Q: The target is a PadR family transcriptional regulator from Alphaproteobacteria.

Target sequence: MKRPVRITHSLVSLLDALSGAPAQWWHGYDLSKETGLKAGTLYPLLSRLESMGLLEARWSAPQANGRPPRHLYRLTSDGRVFVRDLIATSGAVRAT

Starting binder: SRDADFERAFDKFDVIHYMFAKGASDKEIKKAMKKVEKGAKPYVREDVGQFRDFLNSLKKARQ

Predicted structure:
């Protein structure tokens, strides 16, 4: 049984990055770079969001140049709703 | 560059995560993690240790 996720600045930052390009498949380093989160905060959040059904993950196909598969992340439909509700509750508004 | 150093490390994290997902033994995972840590720049090593802790948490969750 999973406990509710705490709404922290790190979580908000991660969700903000993901929701800014919701159709994009994100690599972990791209998310780390966008948010400034280190692995110790980033990966547990990604894993927790996935376990809650808010984030989906997939492995990219191996590339012909011999590069290994990458682990990619994207918000689910439920994840997009969660972010929208979170923004509405917190009053956070990004400048465009 | 630092950006390239971090990107390489995160790519290695994905390799090890993939090994974990495919059922690699604890011994194989530990060996791969030690190799990544040993080769990492000082400013990358914190993330390496943090990723190791993350994998350990995933292992526990499989119980």
């Amino acid at each position: 049984m999973k406990r509710p996720v705490r709404i922290t600045h790190s979580l908000v930052s991660l969700l903000d990055a993901l929701s800014g390009a919701p159709a994009q498949w994100w690599h972990g380093y791209d998310l780390s770079k966008e948010t400034g989160l280190k692995a110790g905060t980033l990966y547990p959040l990604l894993s927790r969001l996935e376990s809650m059904g808010l984030l989906e993950a997939r492995w990219s196909a191996p590339q012909a140049n011999g590069r290994p598969p990458r682990h990619l992340y994207r918000l689910t439909s439920d994840g997009r709703v969660f972010v929208r509700d979170l923004i509405a509750t917190s009053g956070a508004v990004r400048a465009t | 560059s630092r950006d390239a150093d971090f990107e390489r490390a995160f790519d290695k994290f994905d390799v090890i995560h993939y090994m974990f997902a495919k059922g690699a033994s604890d011994k194989e995972i530990k060996k791969a993690m030690k190799k990544v840590e040993k080769g990492a720049k000082p400013y990358v090593r914190e993330d390496v240790g943090q990723f190791r802790d993350f994998l350990n948490s995933l292992k526990k969750a499989r119980q």

A: All structures and binding effects here are computed estimates that only experiments could confirm.

Q: Does the first step, D11Q with D47F, compromise binding relative to the starting design?

A: Yes, it is predicted to. In the binder's first helix, neutral Q11 gives up the salt bridge to target R70. In the third helix, F47 still meets target K38 but cannot hydrogen-bond to the A39 backbone as aspartate does. Binder D3 also loses target Y29 and K33. The starting design stays.

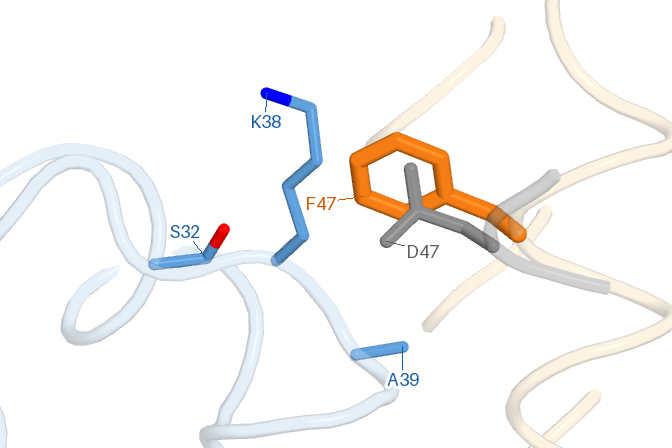
D47F near target K38 and A39, with the old side chain gray, the new one orange and target residues blue. Throughout, dashed lines are the polar contacts of just the one model drawn; only those that persist from model to model count as bonds in the text.

Q: Is S1N with H17L deleterious to binding?

A: No, it is predicted to be advantageous, and both substitutions are kept. Position 1, at the binder's tip, has no lasting target contact. L17, in the first helix, rests against target W59 as histidine does. A nonpolar side chain may suit that ring better, though the pair is not tested separately.

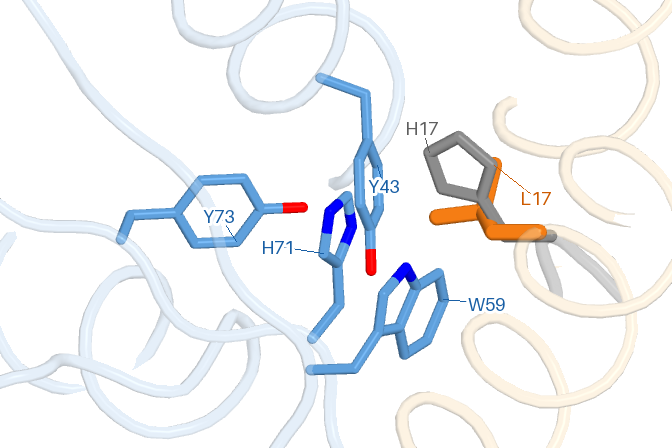
H17L with target Y43, W59, H71 and Y73.

Q: Do E7P, F10D and F13W raise, lower or preserve binding?

A: They lower predicted binding sharply, shift the pose and are dropped. Binder F10 lies across target G28, Y29, S32 and Y43, whereas D10 reaches only Y29. P7 loses target Y29 and R70, and proline may disturb the first helix. W13 keeps target Y43 and adds A39, apparently too little to compensate.

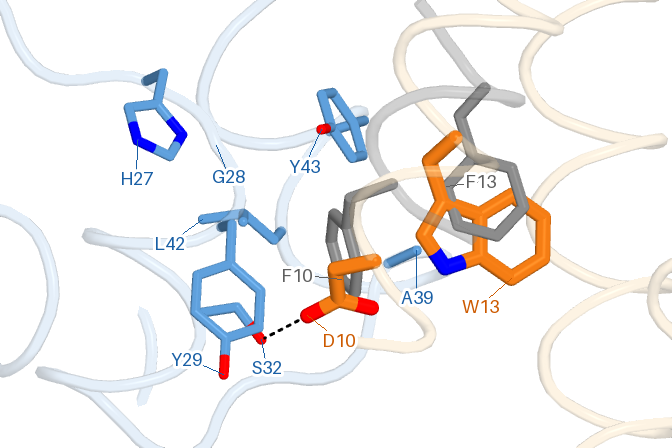
F10D and F13W with target G28, Y29, S32, A39 and Y43.

Q: Do E46Y, F51W and F54V compromise binding relative to the best design so far?

A: Yes, severely in the model, so none is kept. Along the third helix, Y46 loses target K38, while W51 keeps Y43 and adds A39. F54 spans target Y43, P44 and S47, but valine misses S47 and probably covers this patch less well.

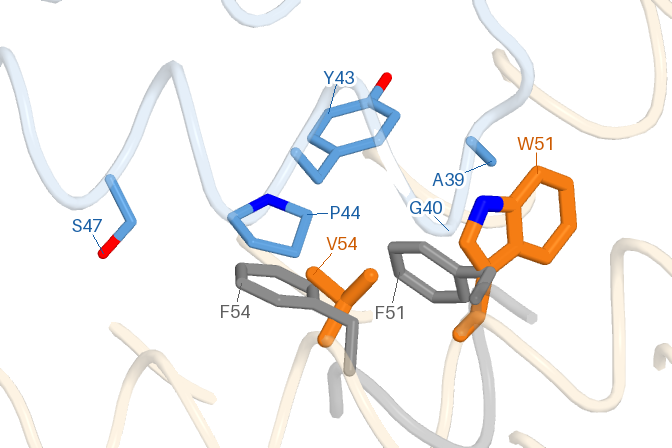
F54V and F51W with target A39, Y43, P44 and S47.

Q: Is R8N with M33L deleterious?

A: Yes, it is predicted to be, and the pair is discarded. Neither binder position, in the first and second helices, has a stable target contact before or after. Links to target H27 and K38 fade elsewhere, but the contacts do not explain why.

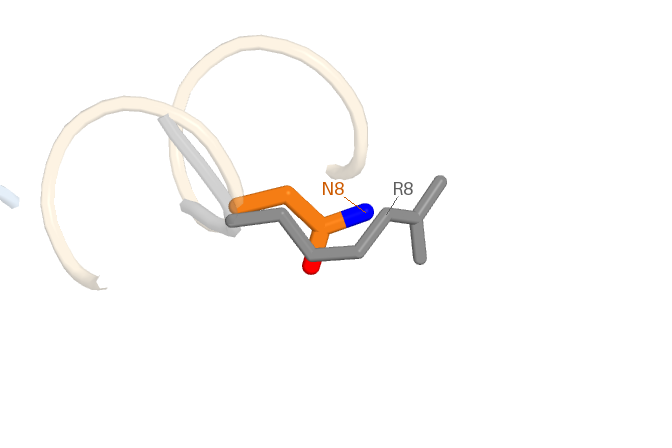
R8N, with no target residue close enough to be drawn.

Q: What do F6I, D14L and D47E do to binding?

A: They lower it in the prediction and are set aside. The binder takes a different pose, with I6 leaving target Y29 for V5, and E47 leaving K38 and A39 for V5, R6 and I7. L14 trades aspartate's hydrogen bonds to target H27 and the H71 backbone for a largely nonpolar patch around L45 and L49. Losing that polar anchor may help explain the move.

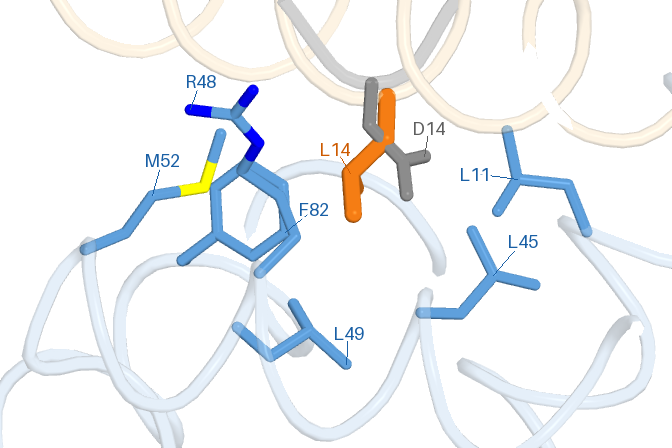
D14L with target L45, R48, L49 and M52, the old binder laid onto the new pose.

Q: Do E46D, D47Y and L58S compromise binding?

A: Yes, the computed loss is large, and they are not kept. In the third helix, the shorter D46 only grazes target K38. Y47 lies against that lysine without aspartate's salt bridge or its hydrogen bond to target A39. S58 loses leucine's faint contact with target S47.

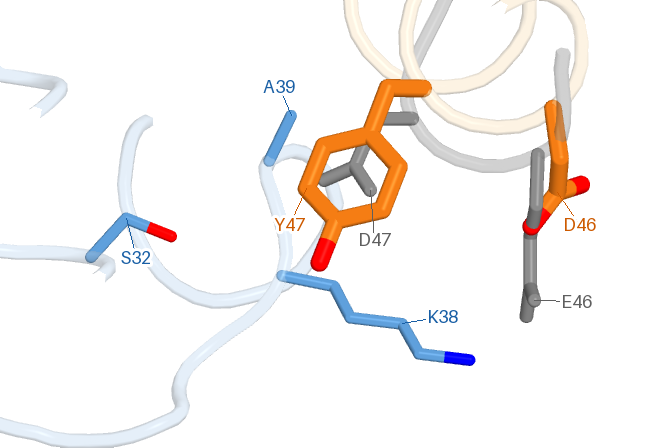
D47Y and E46D near target S32, K38 and A39.

Q: Are D3E, F6Y and F54K deleterious?

A: Yes, strongly so by prediction, and all are dropped. E3 still hydrogen-bonds to target Y29, but Y6 leaves that ring to bond with target K38. K54 retains target Y43 while losing P44 and S47. A charged, flexible chain is probably a poor replacement for a ring there.

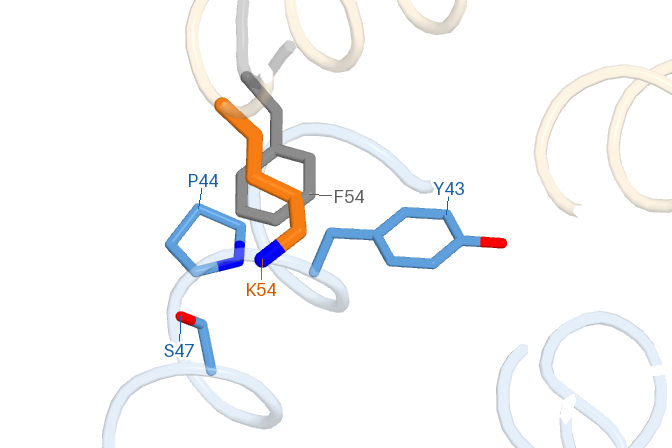
F54K with target Y43, P44 and S47.

Q: Do D47A, G49S and K59L raise, lower or preserve binding?

A: They raise predicted binding, and all are carried forward. The contacts do not account for it: A47 surrenders the salt bridge to target K38 and the hydrogen bond to A39, while binder S49 and L59 form no steady links to the target. Alanine favors helices more than aspartate, and serine more than glycine, so a steadier third helix is one possibility.

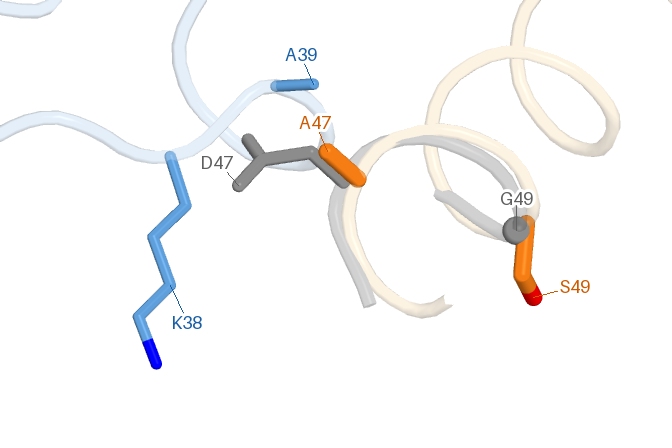
D47A and G49S near target K38 and A39.

Q: Does V15I with A21K compromise binding relative to the best design so far?

A: Yes, heavily in the model, so neither stays. In the first helix, I15 gives up valine's contact with target P68 and just brushes W59. K21 swaps a light touch on W59 for a salt bridge to target E50. Binder D14 meanwhile loses its hydrogen bond to the target H71 backbone, suggesting that the larger side chains unsettle this region.

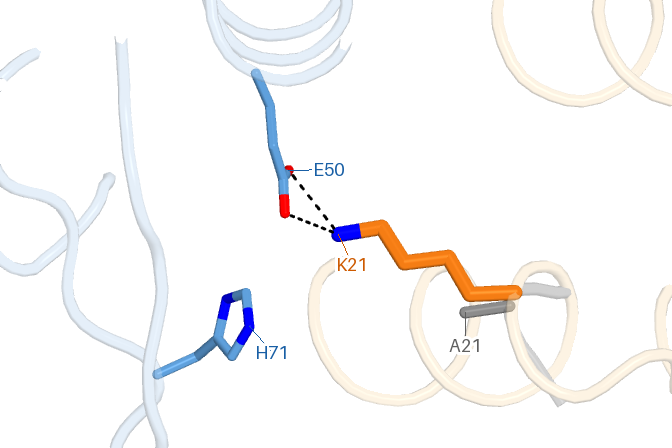
A21K with target E50 and H71, the old binder laid onto the new pose.

Q: Are D3Y, F6Y and F10L deleterious?

A: Yes, the predicted penalty is large, and they are discarded. Y3 lacks the charge to pair with target K33. Y6 keeps target Y29 and adds a hydrogen bond to S32. L10 retains target G28 and Y29 but loses S32 and Y43, so nonpolar character alone may not replace phenylalanine's reach.

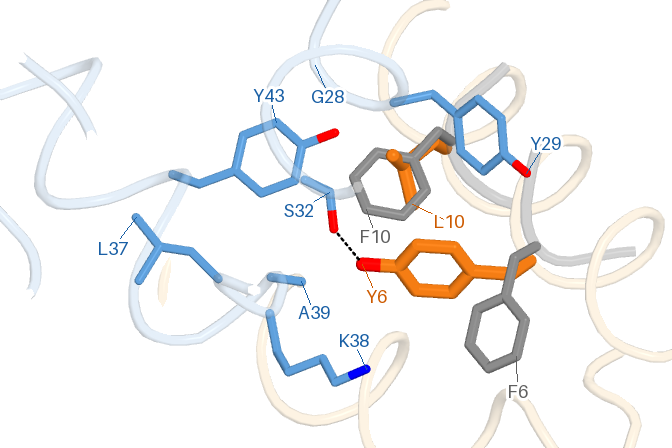
F10L and F6Y with target G28, Y29, S32 and Y43.

Q: How does E46W with F54L affect binding?

A: It lowers computed binding greatly and is not kept. W46 forfeits the salt bridge to target K38 with nothing in return, and L54 holds Y43 but neither P44 nor S47. Binder Q50 also loses its hydrogen bond to the target A39 backbone, so the third helix seems to loosen its grip.

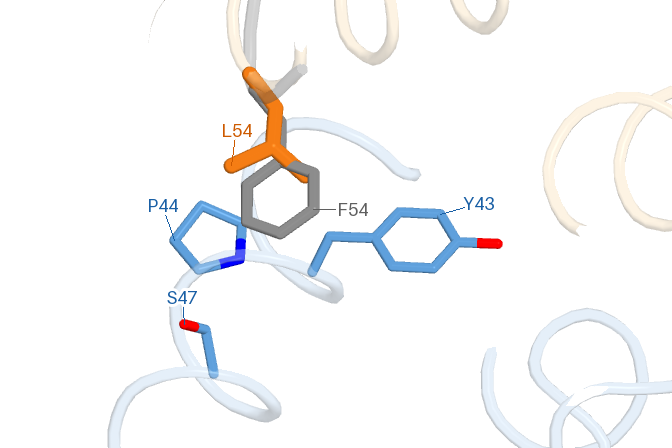
F54L with target Y43, P44 and S47.

Q: Does F6I with E7D compromise binding?

A: Yes, it is predicted to do so badly, and both are dropped. Each still touches target Y29, and D7 keeps the R70 salt bridge while adding one to target R67, so the contacts offer no clear explanation. Isoleucine and aspartate may simply suit the first helix less well.

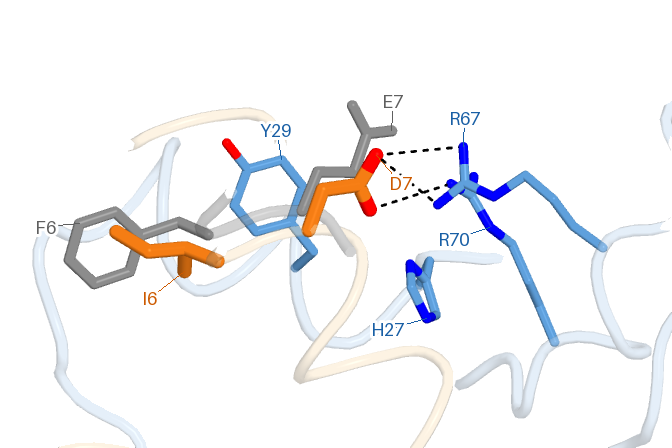
E7D and F6I with target H27, Y29, R67 and R70.

Q: Are E7F, F10S and D14M deleterious?

A: Yes, very much so in the prediction, and none is retained. They remove the salt bridge to target R70, the ring between Y29 and Y43, and the carboxylate that bonds to H27 and H71. The model cannot place this binder reliably, so its new contacts are unknown.

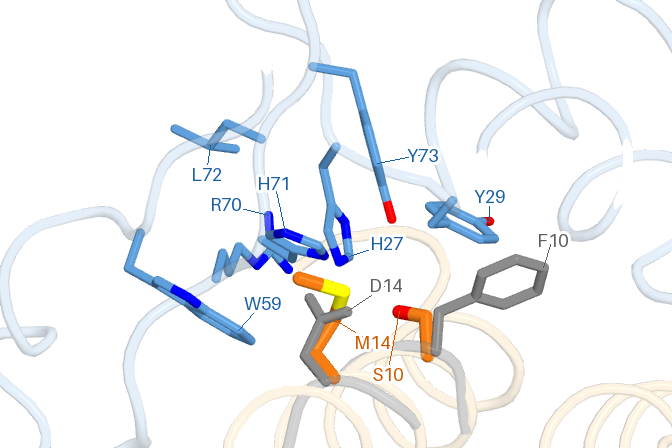
D14M and F10S near target H27, Y29, R70 and H71, the variant laid onto the earlier design's pose.

Q: Do F10W, F13L and F54L raise, lower or preserve binding?

A: They lower predicted binding steeply and are discarded. All replace phenylalanines that touch target Y43. No trustworthy arrangement emerges, but since the replacements are all hydrophobic, shape probably matters around that tyrosine.

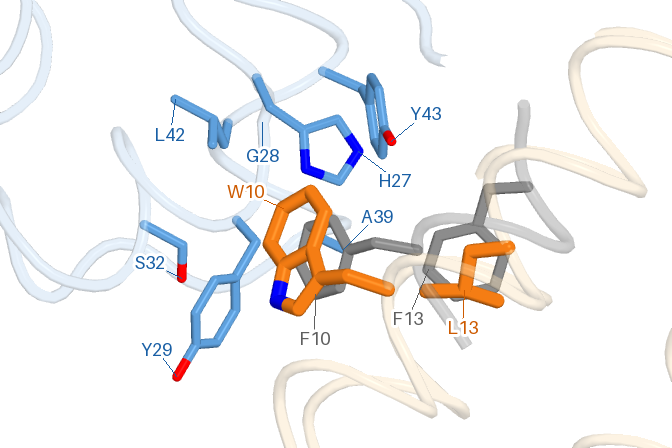
F10W and F13L near target G28, Y29, S32 and Y43.

Q: Does F10L with D14A compromise binding?

A: Yes, the modelled loss is large, and neither is kept. Leucine lacks the ring that reaches target Y43, and alanine's side chain cannot hydrogen-bond to target H27 or H71. The binder's position becomes uncertain, plausibly because the first helix is weakened at both anchors.

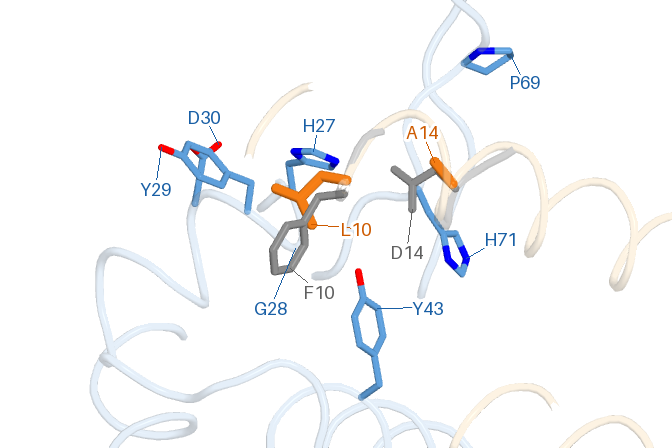
F10L and D14A near target H27, Y29, Y43 and H71, the variant laid onto the earlier design's pose.

Q: Are F6M, R8E and A47L deleterious?

A: No, they are predicted to be about neutral, and the best design so far stands. M6 takes over phenylalanine's contact with target Y29, position 8 stays out of the interface, and L47 settles against target K38 and A39. That added contact brings no evident net gain.

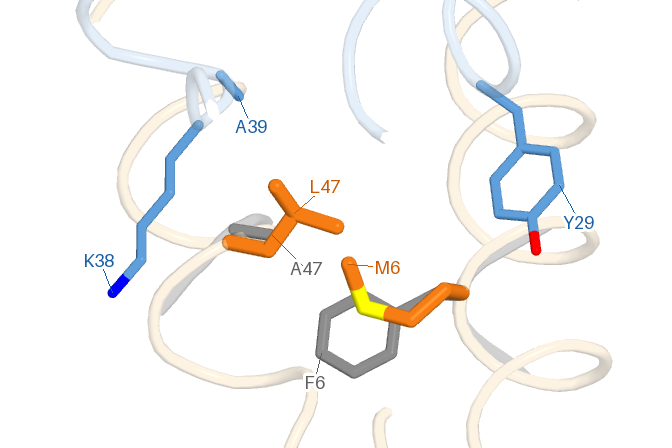
A47L and F6M with target Y29, K38 and A39.

Q: What does E7Q with Y18W do to binding?

A: It lowers it in the model, and the pair is dropped. In the first helix, Q7 stays against target Y29 but loses the R70 salt bridge. W18 keeps target W59 and adds P69, which may not make up for the missing charge.

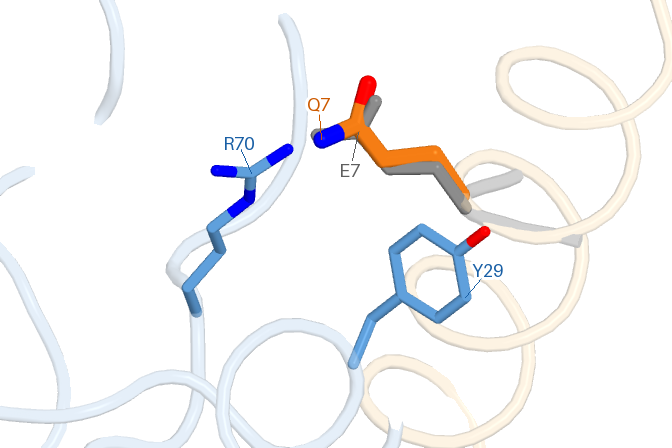
E7Q with target Y29 and R70.

Q: Which design is best overall?

A: The one carrying S1N, H17L, D47A, G49S and K59L. It is predicted to bind better than the start, with a confidently modelled interface.

Final sequence: NRDADFERAFDKFDVILYMFAKGASDKEIKKAMKKVEKGAKPYVREAVSQFRDFLNSLLKARQ

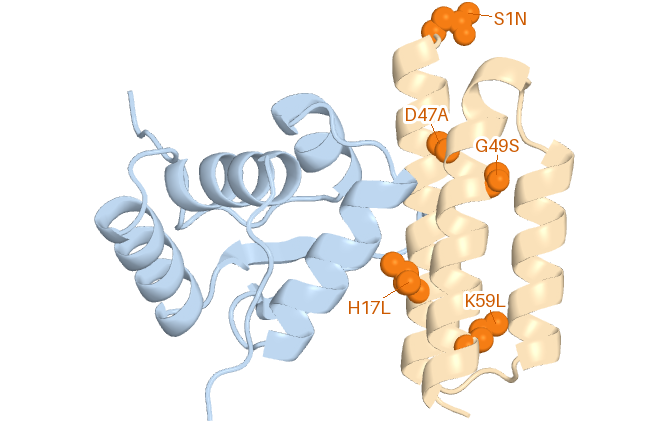
The final complex, with the target pale blue, the binder pale orange and side chains that differ from the start as orange spheres.

Q: What does this target want from a binder?

A: Substitutions always come in groups here, so each position's role is inferred. The predictions favor phenylalanines at binder positions 10, 13, 51 and 54 around target Y43, with F10 also reaching Y29 and F54 covering P44 and S47. They favor D14 for hydrogen bonds to target H27 and H71, and Q50 for the backbone of A39 and G40. Acidic residues meet the target's positive charges: binder D3 pairs with K33, E7 and D11 with R70, and E46 with K38.

Binder V15 suits target P68, and L17 and Y18 suit W59. Position 6 appears to accept phenylalanine or methionine against target Y29, and position 47 alanine or leucine. The predictions argue against replacing F10, D14 or F54, putting aromatics at 46 or 47, or giving up the acidic partners of target R70, even when new contacts appear elsewhere.